Substitutions in an antibody Fv directed at a Paenibacillus head-tail adaptor protein

An isoleucine in a loop of the Paenibacillus head-tail adaptor protein marks the site considered here, with side chains from the starting antibody's CDR-H1 and CDR-H2 gathered around it. All structures and binding outcomes described are computed rather than measured.

Target sequence: MWKPGVQQFSTQIRVQHRQETKVNGAPDISYVDADIPLGLCNWKGRGGSESVTAGTVVVADTAELTMWYRPDITEKTRMLLHDDVKLPYEVTNVENVEMRNQFMIVKVKRVVNG

Starting Fv: VH: QVQLQESGPGLVKPSETLSLTCTVSGFSVSRNEWHWVRQAPGKGLEWLGVIQYEGQTYYNTPFTSRLTISVDTSKNQFSLKLSSVTAADTAVYYCARSGKGALAHWGQGTLVTVSS VL: EIVLTQSPDFQSVTPKEKVTITCRASQSIGKFLHWYQQKPDQSPKLLIKHASILESGIPSRFSGSGSGTDFTLTINSLEAEDAATYYCQQLLRLLLTFGQGTKLEIK

In silico complex, binder last:
């Protein structure tokens, strides 16, 4: 049975979920707080990468989160690192470790593009 | 309808462990956010800690070495253990449920007296 | 740690008057502030969530306002049954903290 070092769950995140609505008949995407918006995780940053698209430098920050299992976290979820609206990371992958509903590994990405 | 009820010994001797149980009805104890809050006689509310999704705990700073909060899903209960108690731990103890950070559901409270 | 400071600690009040209780946070908490009423020998009761949203079943004479660091609970026409201790509470981030309380008594 795999177990993470839970004492390393020291990084605070705010969990938000994507909502799609319609504004003038077009989809509008927003994020609302989860019912349990605060979480603690082990946050392992993977560093940024740079690319140039149409003359603009695009930097992507990625990270891997280890945390207690929460069934509400999906690829429609984003995390605010340190509860900072300027640090939104969108979930790209979710793994329920060994399908045991105890721990999860969540991969996230933020594109920092001017 | 959600109902919370604290239970446990009303008298605990100094240096022993205070142990309380909150019985939950109307909701599953799983996938919820459960708190313990206490109030010494004549004093304000003091948050002790929380358990989220039957696993993640977070304890108020003065209690990190003495406090354990746990969930028993088979009995639909969550519990508090506070070790090495003194007279300063005499209080009414409340269990509560939160949603989006607000504590909307409270137990009735149970007085625990620490005395020799 | 986010400290919540209430004012006043105690107020003697007359029925039918407008009563205002304040809560100040040591750092910005947006609208993540909640208000509770506690009558003697009773559990706290949620009155207002997210600074200004009245909880179901709470009389409309109660209202809340504010954001950031300064928050206000208002009782527009005090009833005798409103004599209680009032607490503010935040959970923008852990730790959860309460204000020290404001006790209202009837003159």
């Amino acid at each position: 049975m795999w177990k993470p070092g839970v004492q390393q769950f020291s990084t605070q995140i705010r969990v938000q979920h994507r909502q799609e609505t319609k504004v003038n008949g077009a989809p509008d995407i927003s994020y609302v707080d989860a019912d349990i918006p605060l979480g603690l995780c082990n946050w392992k940053g993977r560093g940024g990468s740079e690319s140039v698209t149409a003359g603009t430098v695009v930097v992507a920050d990625t990270a891997e989160l280890t945390m207690w299992y929460r069934p509400d976290i999906t690829e429609k979820t984003r995390m605010l690192l340190h509860d900072d609206v300027k640090l939104p990371y969108e979930v790209t992958n979710v793994e329920n470790v060994e399908m045991r509903n105890q721990f999860m590994i969540v991969k996230v990405k933020r594109v920092v593009n001017g | 309808q959600v109902q919370l009820q604290e239970s446990g010994p009303g008298l605990v001797k100094p240096s022993e462990t205070l142990s309380l149980t909150c019985t939950v009805s109307g909701f599953s104890v799983s996938r919820n956010e459960w708190h313990w809050v206490r109030q010494a006689p004549g004093k304000g509310l003091e948050w002790l800690g929380v358990i989220q999704y039957e696993g993640q705990t977070y304890y108020n700073t003065p209690f990190t070495s003495r406090l354990t909060i746990s969930v028993d899903t088979s009995k639909n209960q969550f519990s508090l253990k506070l070790s090495s108690v003194t007279a300063a731990d005499t209080a009414v103890y409340y269990c509560a449920r939160s949603g989006k950070g607000a504590l909307a559901h409270w137990g009735q409270g149970t007085l625990v007296t620490v005395s020799s | 740690e986010i400290v919540l400071t209430q004012s006043p600690d105690f107020q003697s009040v007359t029925p039918k008057e407008k009563v205002t209780i304040t809560c100040r946070a040591s750092q910005s908490i947006g609208k993540f502030l909640h208000w509770y009423q506690q009558k003697p020998d009773q559990s706290p009761k949620l009155l207002i969530k997210h600074a200004s949203i009245l909880e179901s079943g709470i009389p409309s004479r109660f209202s809340g306002s504010g954001s950031g660091t300064d928050f206000t609970l208002t009782i527009n026409s005090l009833e005798a049954e409103d004599a209680a201790t009032y607490y503010c509470q935040q959970l923008l981030r852990l730790l959860l903290t309460f204000g020290q309380g404001t006790k209202l008594e009837i003159k």

Antibody residues are labelled heavy or light and numbered sequentially along each chain, not by an antibody scheme. Residues without a chain label belong to the target. Each design is compared with its parent, the best design up to that point.

(1) Heavy E33->V, heavy G55->F and heavy Y58->I are made together. In the starting Fv, the glutamate rests against I36, the glycine grazes W68 and the tyrosine lies on L40. The design is predicted to bind worse and is set aside. No reliable complex emerges, so the loss cannot be traced to a particular contact.

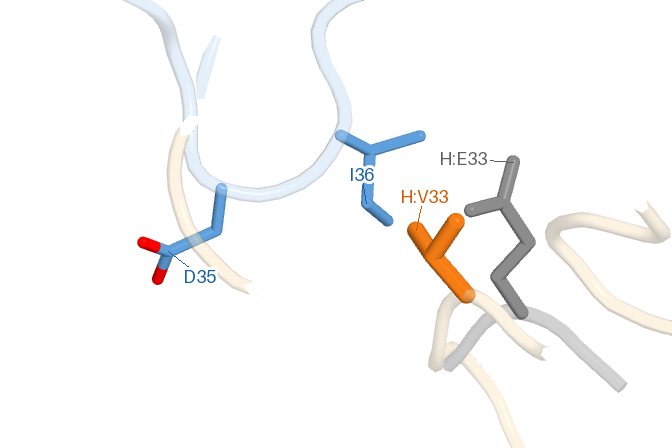
Heavy E33->V is shown beside target D35 and I36, with the old side chain in gray, the new one in orange and target residues in blue. Each close-up shows one of several predicted models, with close polar atoms joined by dashes; only those that persist from model to model count as bonds in the text.

(2) Light L91->N replaces a CDR-L3 leucine that contacts L38. The substitution is computed to be favorable, and this design becomes the parent. Light N91 makes a backbone hydrogen bond to R14, and neighboring light L92 gains one to Q12. The smaller, polar residue may let the loop's main chain settle against the target strand.

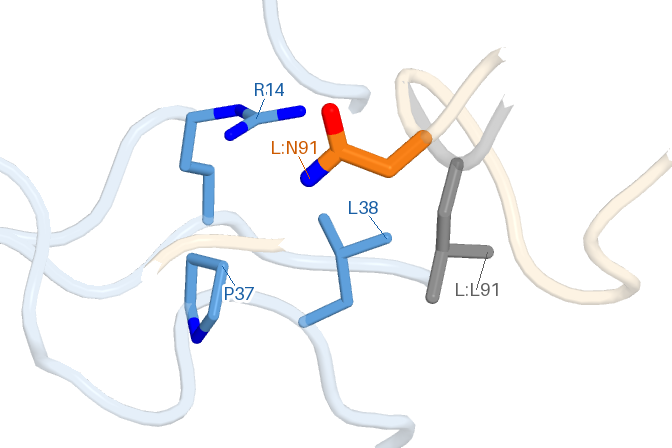
Light L91->N is shown with target R14, P37 and L38.

(3) Light R93->Y exchanges a CDR-L3 arginine that lies against Q12 and forms a salt bridge with D83. Predicted binding is worse, so the arginine stays. Tyrosine keeps the Q12 contact but has no charge to pair with D83, which probably accounts for the difference.

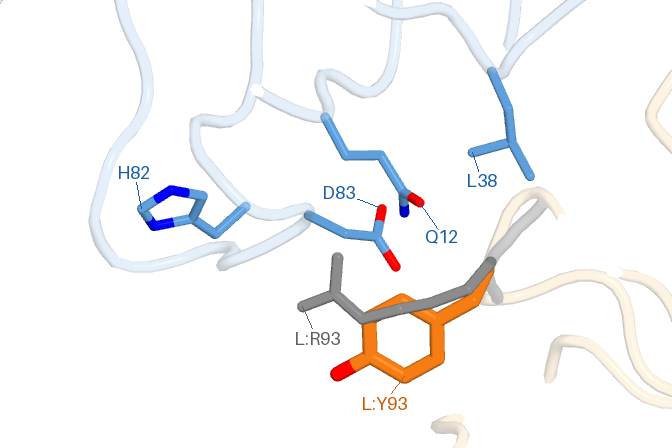
Light R93->Y appears with target Q12, L38, H82 and D83.

(4) Heavy Y58->H alters a CDR-H2 tyrosine that, in the parent, both leans on L40 and hydrogen-bonds to its backbone. The change is computed to be about neutral, and the parent is retained. Histidine still touches L40 but lacks the hydrogen bond, suggesting that ring packing matters more here than the hydroxyl.

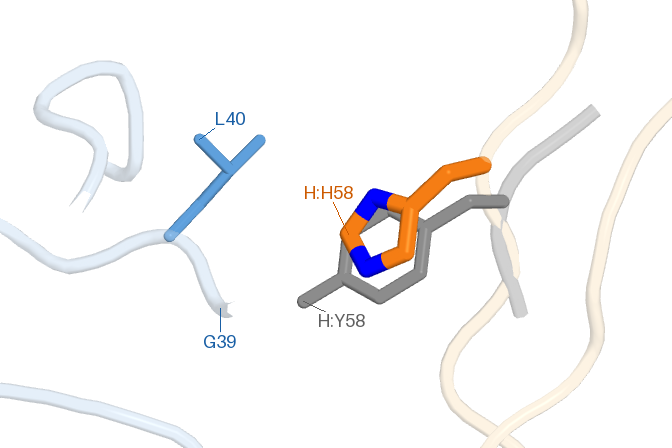
Heavy Y58->H is drawn next to target G39 and L40.

(5) This design combines heavy R97->N and heavy K100->W in CDR-H3 with light R93->T. Heavy R97 forms a salt bridge with D35, heavy K100 shares a main-chain hydrogen bond with the same aspartate, and light R93 pairs with D83. The combination is predicted to bind far worse and is dropped. Its placement on the target is uncertain. Removing so much positive charge opposite acidic residues is a plausible cause, though the individual effects are not separated.

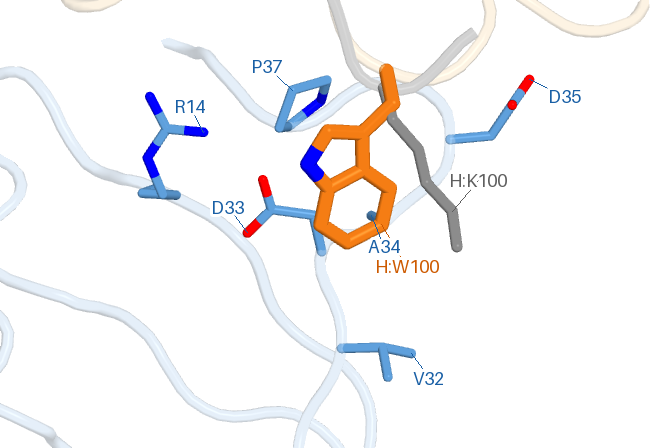
Heavy K100->W is overlaid on the parent's pose, with target R14, V32, D33, A34, D35 and P37.

(6) Light L94->S shortens a CDR-L3 residue whose side chain meets L38 and whose backbone hydrogen-bonds to Q12. This is computed to be strongly unfavorable, and the leucine is kept. The variant has no dependable binding geometry. Serine is probably too small and polar to replace the hydrophobic contact with L38.

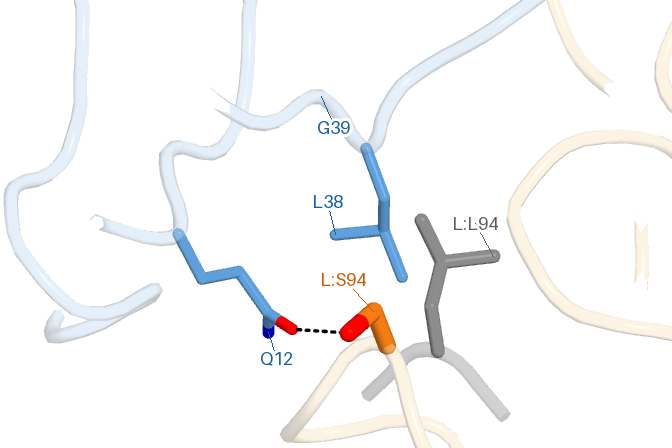
Light L94->S is shown with target Q12, L38 and G39.

(7) Heavy Y53->F and heavy Y58->D in CDR-H2 accompany heavy S98->N in CDR-H3. Heavy Y53 sits against I36, R70 and P71 and hydrogen-bonds to D72, heavy Y58 engages L40, and heavy S98 only brushes D35. Much worse binding is predicted, leaving the parent unchanged. New contacts cannot be assigned with confidence. The loss of the heavy Y53 hydroxyl and the arrival of a carboxylate beside hydrophobic L40 could each contribute.

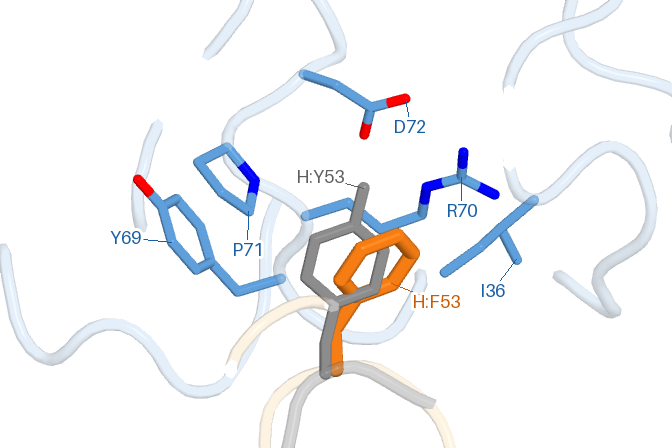
Heavy Y53->F is overlaid on the parent's pose, with target I36, Y69, R70, P71 and D72.

(8) Heavy R31->L and heavy E33->Y change the CDR-H1 residues that touch P71 and I36, respectively. The pair is computed to be highly unfavorable and is not carried forward. The model finds no convincing arrangement of the complex, so crowding of I36 by the larger tyrosine is only a conjecture.

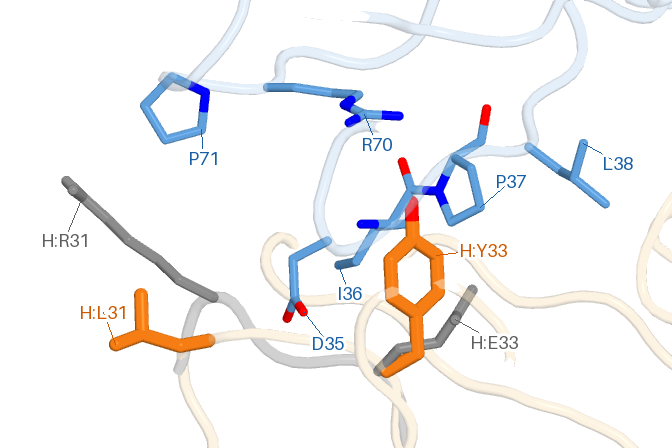
Heavy E33->Y and heavy R31->L are overlaid on the parent's pose, with target D35, I36, P37, L38, R70 and P71.

(9) Heavy G55->Q and heavy G99->T add side chains in CDR-H2 and CDR-H3. The first glycine has no consistent target contact in the parent, and the second just reaches D35. The design is predicted to bind better and becomes the parent. Heavy Q55 now lies against W68, while heavy T99 remains marginal at D35 and the salt bridge from heavy R97 to D35 disappears. Added packing on the tryptophan is the likeliest explanation, although neither substitution is tested alone.

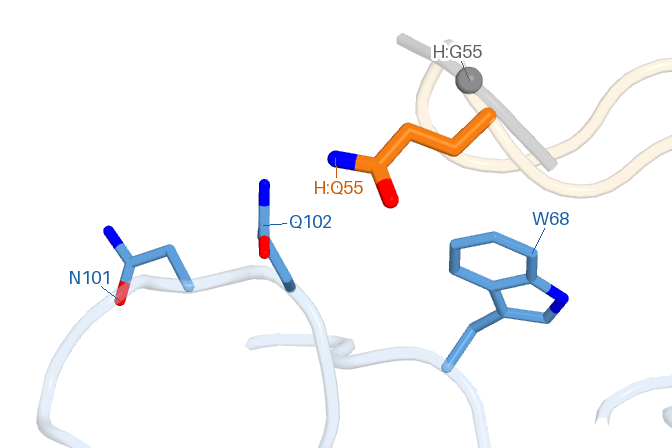
Heavy G55->Q appears with target W68, N101 and Q102.

(10) Heavy K100->I replaces a lysine that now rests on D33 and hydrogen-bonds to its backbone, besides making the main-chain bond with D35. Predicted binding is far worse, and the parent stands. Isoleucine preserves the D33 packing and the D35 bond, but the hydrogen bond to D33 is lost, as is a contact between light L94 and L40. A branched, wholly nonpolar side chain may suit this acidic stretch poorly, though these contact changes hardly explain so large a decline.

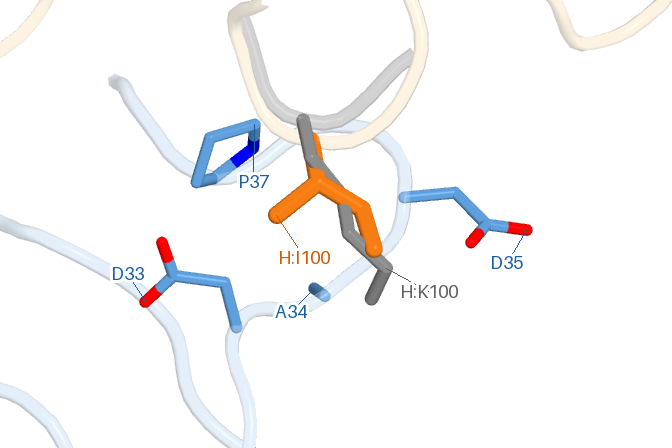
Heavy K100->I is drawn with target D33, A34, D35 and P37.

(11) Heavy E33->Y is joined by heavy Q55->H and heavy Q56->M. The glutamate contacts I36, and both glutamines lie against W68. The set is computed to be strongly unfavorable and is discarded. No trustworthy structure results. Heavy E33->Y is shared with design 8, which casts suspicion on it without isolating its effect.

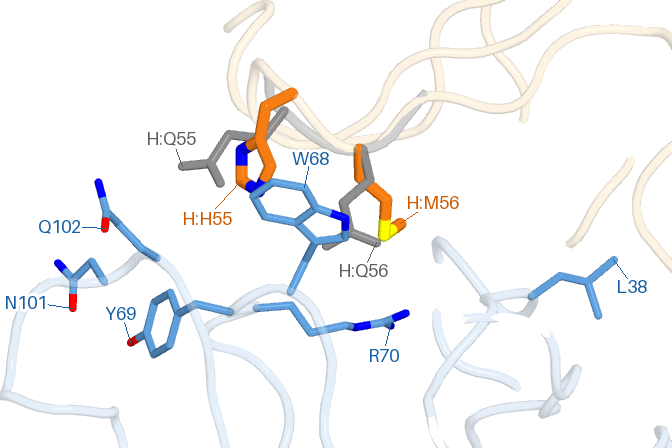
Heavy Q56->M and heavy Q55->H are overlaid on the parent's pose, with target L38, W68, Y69, R70, N101 and Q102.

(12) Heavy T99->G restores the glycine, alongside heavy K100->Y and light F32->Y. The threonine skims D35, the lysine engages D33 and D35, and the CDR-L1 phenylalanine rests on R14. Better binding is predicted, making this design the parent. Heavy Y100 lies along D33, A34 and D35 with the main-chain bond intact, while heavy G99 scarcely meets D35. Light Y32 keeps the R14 contact and adds packing and a hydrogen bond to D33. Elsewhere, heavy Q56 reaches L40 as light L94 leaves it, and the hydrogen bonds from heavy Y58 to L40 and light L92 to Q12 lapse. Fuller coverage of the D33 to D35 stretch by the tyrosines may outweigh these losses.

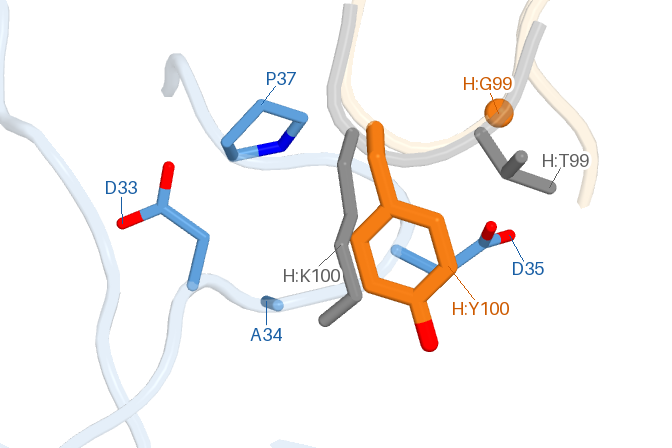
Heavy K100->Y and heavy T99->G are shown with target D33, A34, D35 and P37.

(13) Heavy Q56->Y and heavy Y100->F alter the glutamine touching L40 and W68 and the tyrosine spanning D33 to D35. Together they are computed to be very unfavorable, and neither is kept. Heavy Y56 holds W68 but not L40, and heavy F100 loses D33 while retaining its A34 and D35 interactions. Light L92 regains its bond to Q12, apparently too little to offset the reduced packing at one or both positions.

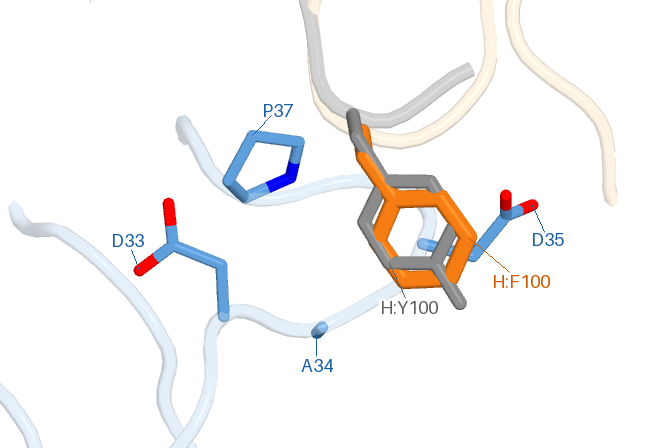
Heavy Y100->F appears beside target D33, A34, D35 and P37.

(14) Light Y32->D and light L94->N replace the ring that engages R14 and D33 and the leucine that contacts L38 and Q12. The design is predicted to bind much worse, so the parent remains. Its binding mode is unresolved. Aspartate could repel D33, and a polar residue facing L38 may carry the same penalty as the serine of design 6.

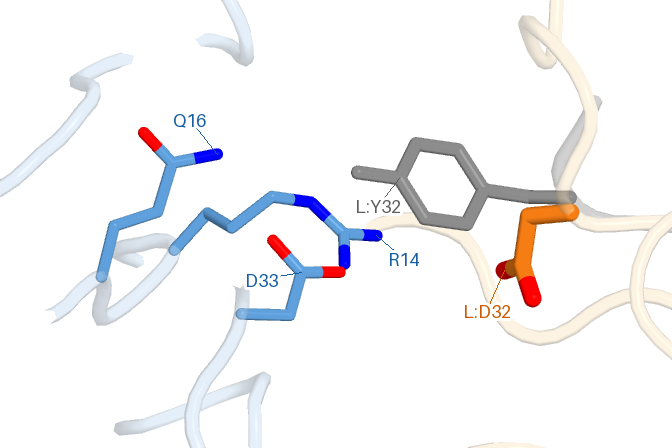
Light Y32->D is overlaid on the parent's pose, with target R14, Q16 and D33.

(15) Heavy Q52->F is combined with light L92->N and light L95->Y. In CDR-H2, heavy Q52 touches I36 and hydrogen-bonds to the L38 backbone. In CDR-L3, light L92 contacts D83 and makes a backbone bond to R14, while light L95 grazes Q12. The computed effect is strongly unfavorable, and the substitutions are not adopted. Heavy F52 meets I36 and R70 without the L38 bond, light N92 only brushes R14, L38 and K86, and light Y95 rests on L40. Hydrogen bonds form from heavy N32 to D35 and heavy Q56 to the Y69 backbone, and heavy Y58 reaches G39. However, heavy R31 leaves P71, heavy Q55 leaves W68 and heavy Q56 leaves L40. Such widespread changes suggest that the Fv shifts into a poorer fit.

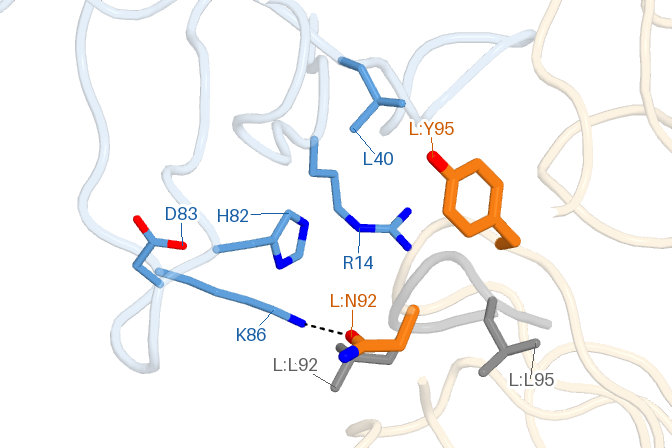
Light L92->N and light L95->Y are drawn with target R14, L40, H82, D83 and K86.

Design 12 ranks highest in the series, with a confidently modelled interface and far better predicted binding than the starting Fv. It carries heavy G55->Q, heavy K100->Y, light F32->Y and light L91->N.

Final Fv: VH: QVQLQESGPGLVKPSETLSLTCTVSGFSVSRNEWHWVRQAPGKGLEWLGVIQYEQQTYYNTPFTSRLTISVDTSKNQFSLKLSSVTAADTAVYYCARSGYGALAHWGQGTLVTVSS VL: EIVLTQSPDFQSVTPKEKVTITCRASQSIGKYLHWYQQKPDQSPKLLIKHASILESGIPSRFSGSGSGTDFTLTINSLEAEDAATYYCQQNLRLLLTFGQGTKLEIK

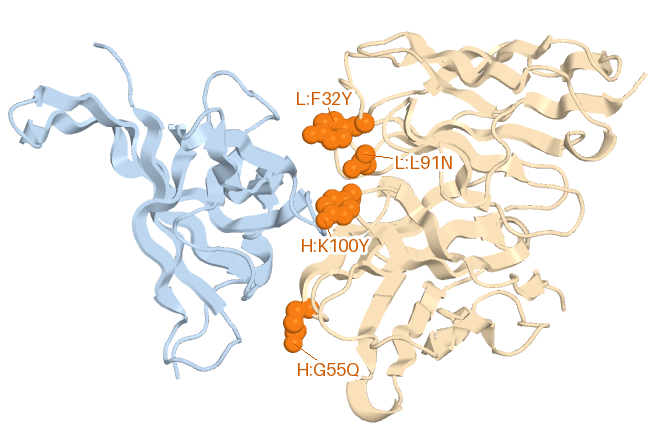
The whole final complex is shown with the target in pale blue, the Fv in pale orange and the side chains that differ from the start as orange spheres.

The predictions favor a binder that covers I36, L38, L40 and W68 while offering polar partners to R14, D33, D35 and D83. Single substitutions give the clearest guidance in CDR-L3, favoring asparagine over leucine at light 91, a positive charge at light 93 for D83, and a hydrophobic side chain at light 94 for L38. At heavy 58, either tyrosine or histidine supplies a ring for L40.

Combined substitutions give less direct support for tyrosines at heavy 100 and light 32 around D33, and for glutamines at heavy 55 and 56 against W68. They also favor retaining heavy R31, E33, Q52 and Y53 around target I36 and P71. The predictions argue against wholly nonpolar residues at heavy 100, small polar residues at light 94 and loss of the D83 salt bridge. More tentatively, they disfavor aromatic bulk at heavy 33 or 52 and aspartate at heavy 58 or light 32.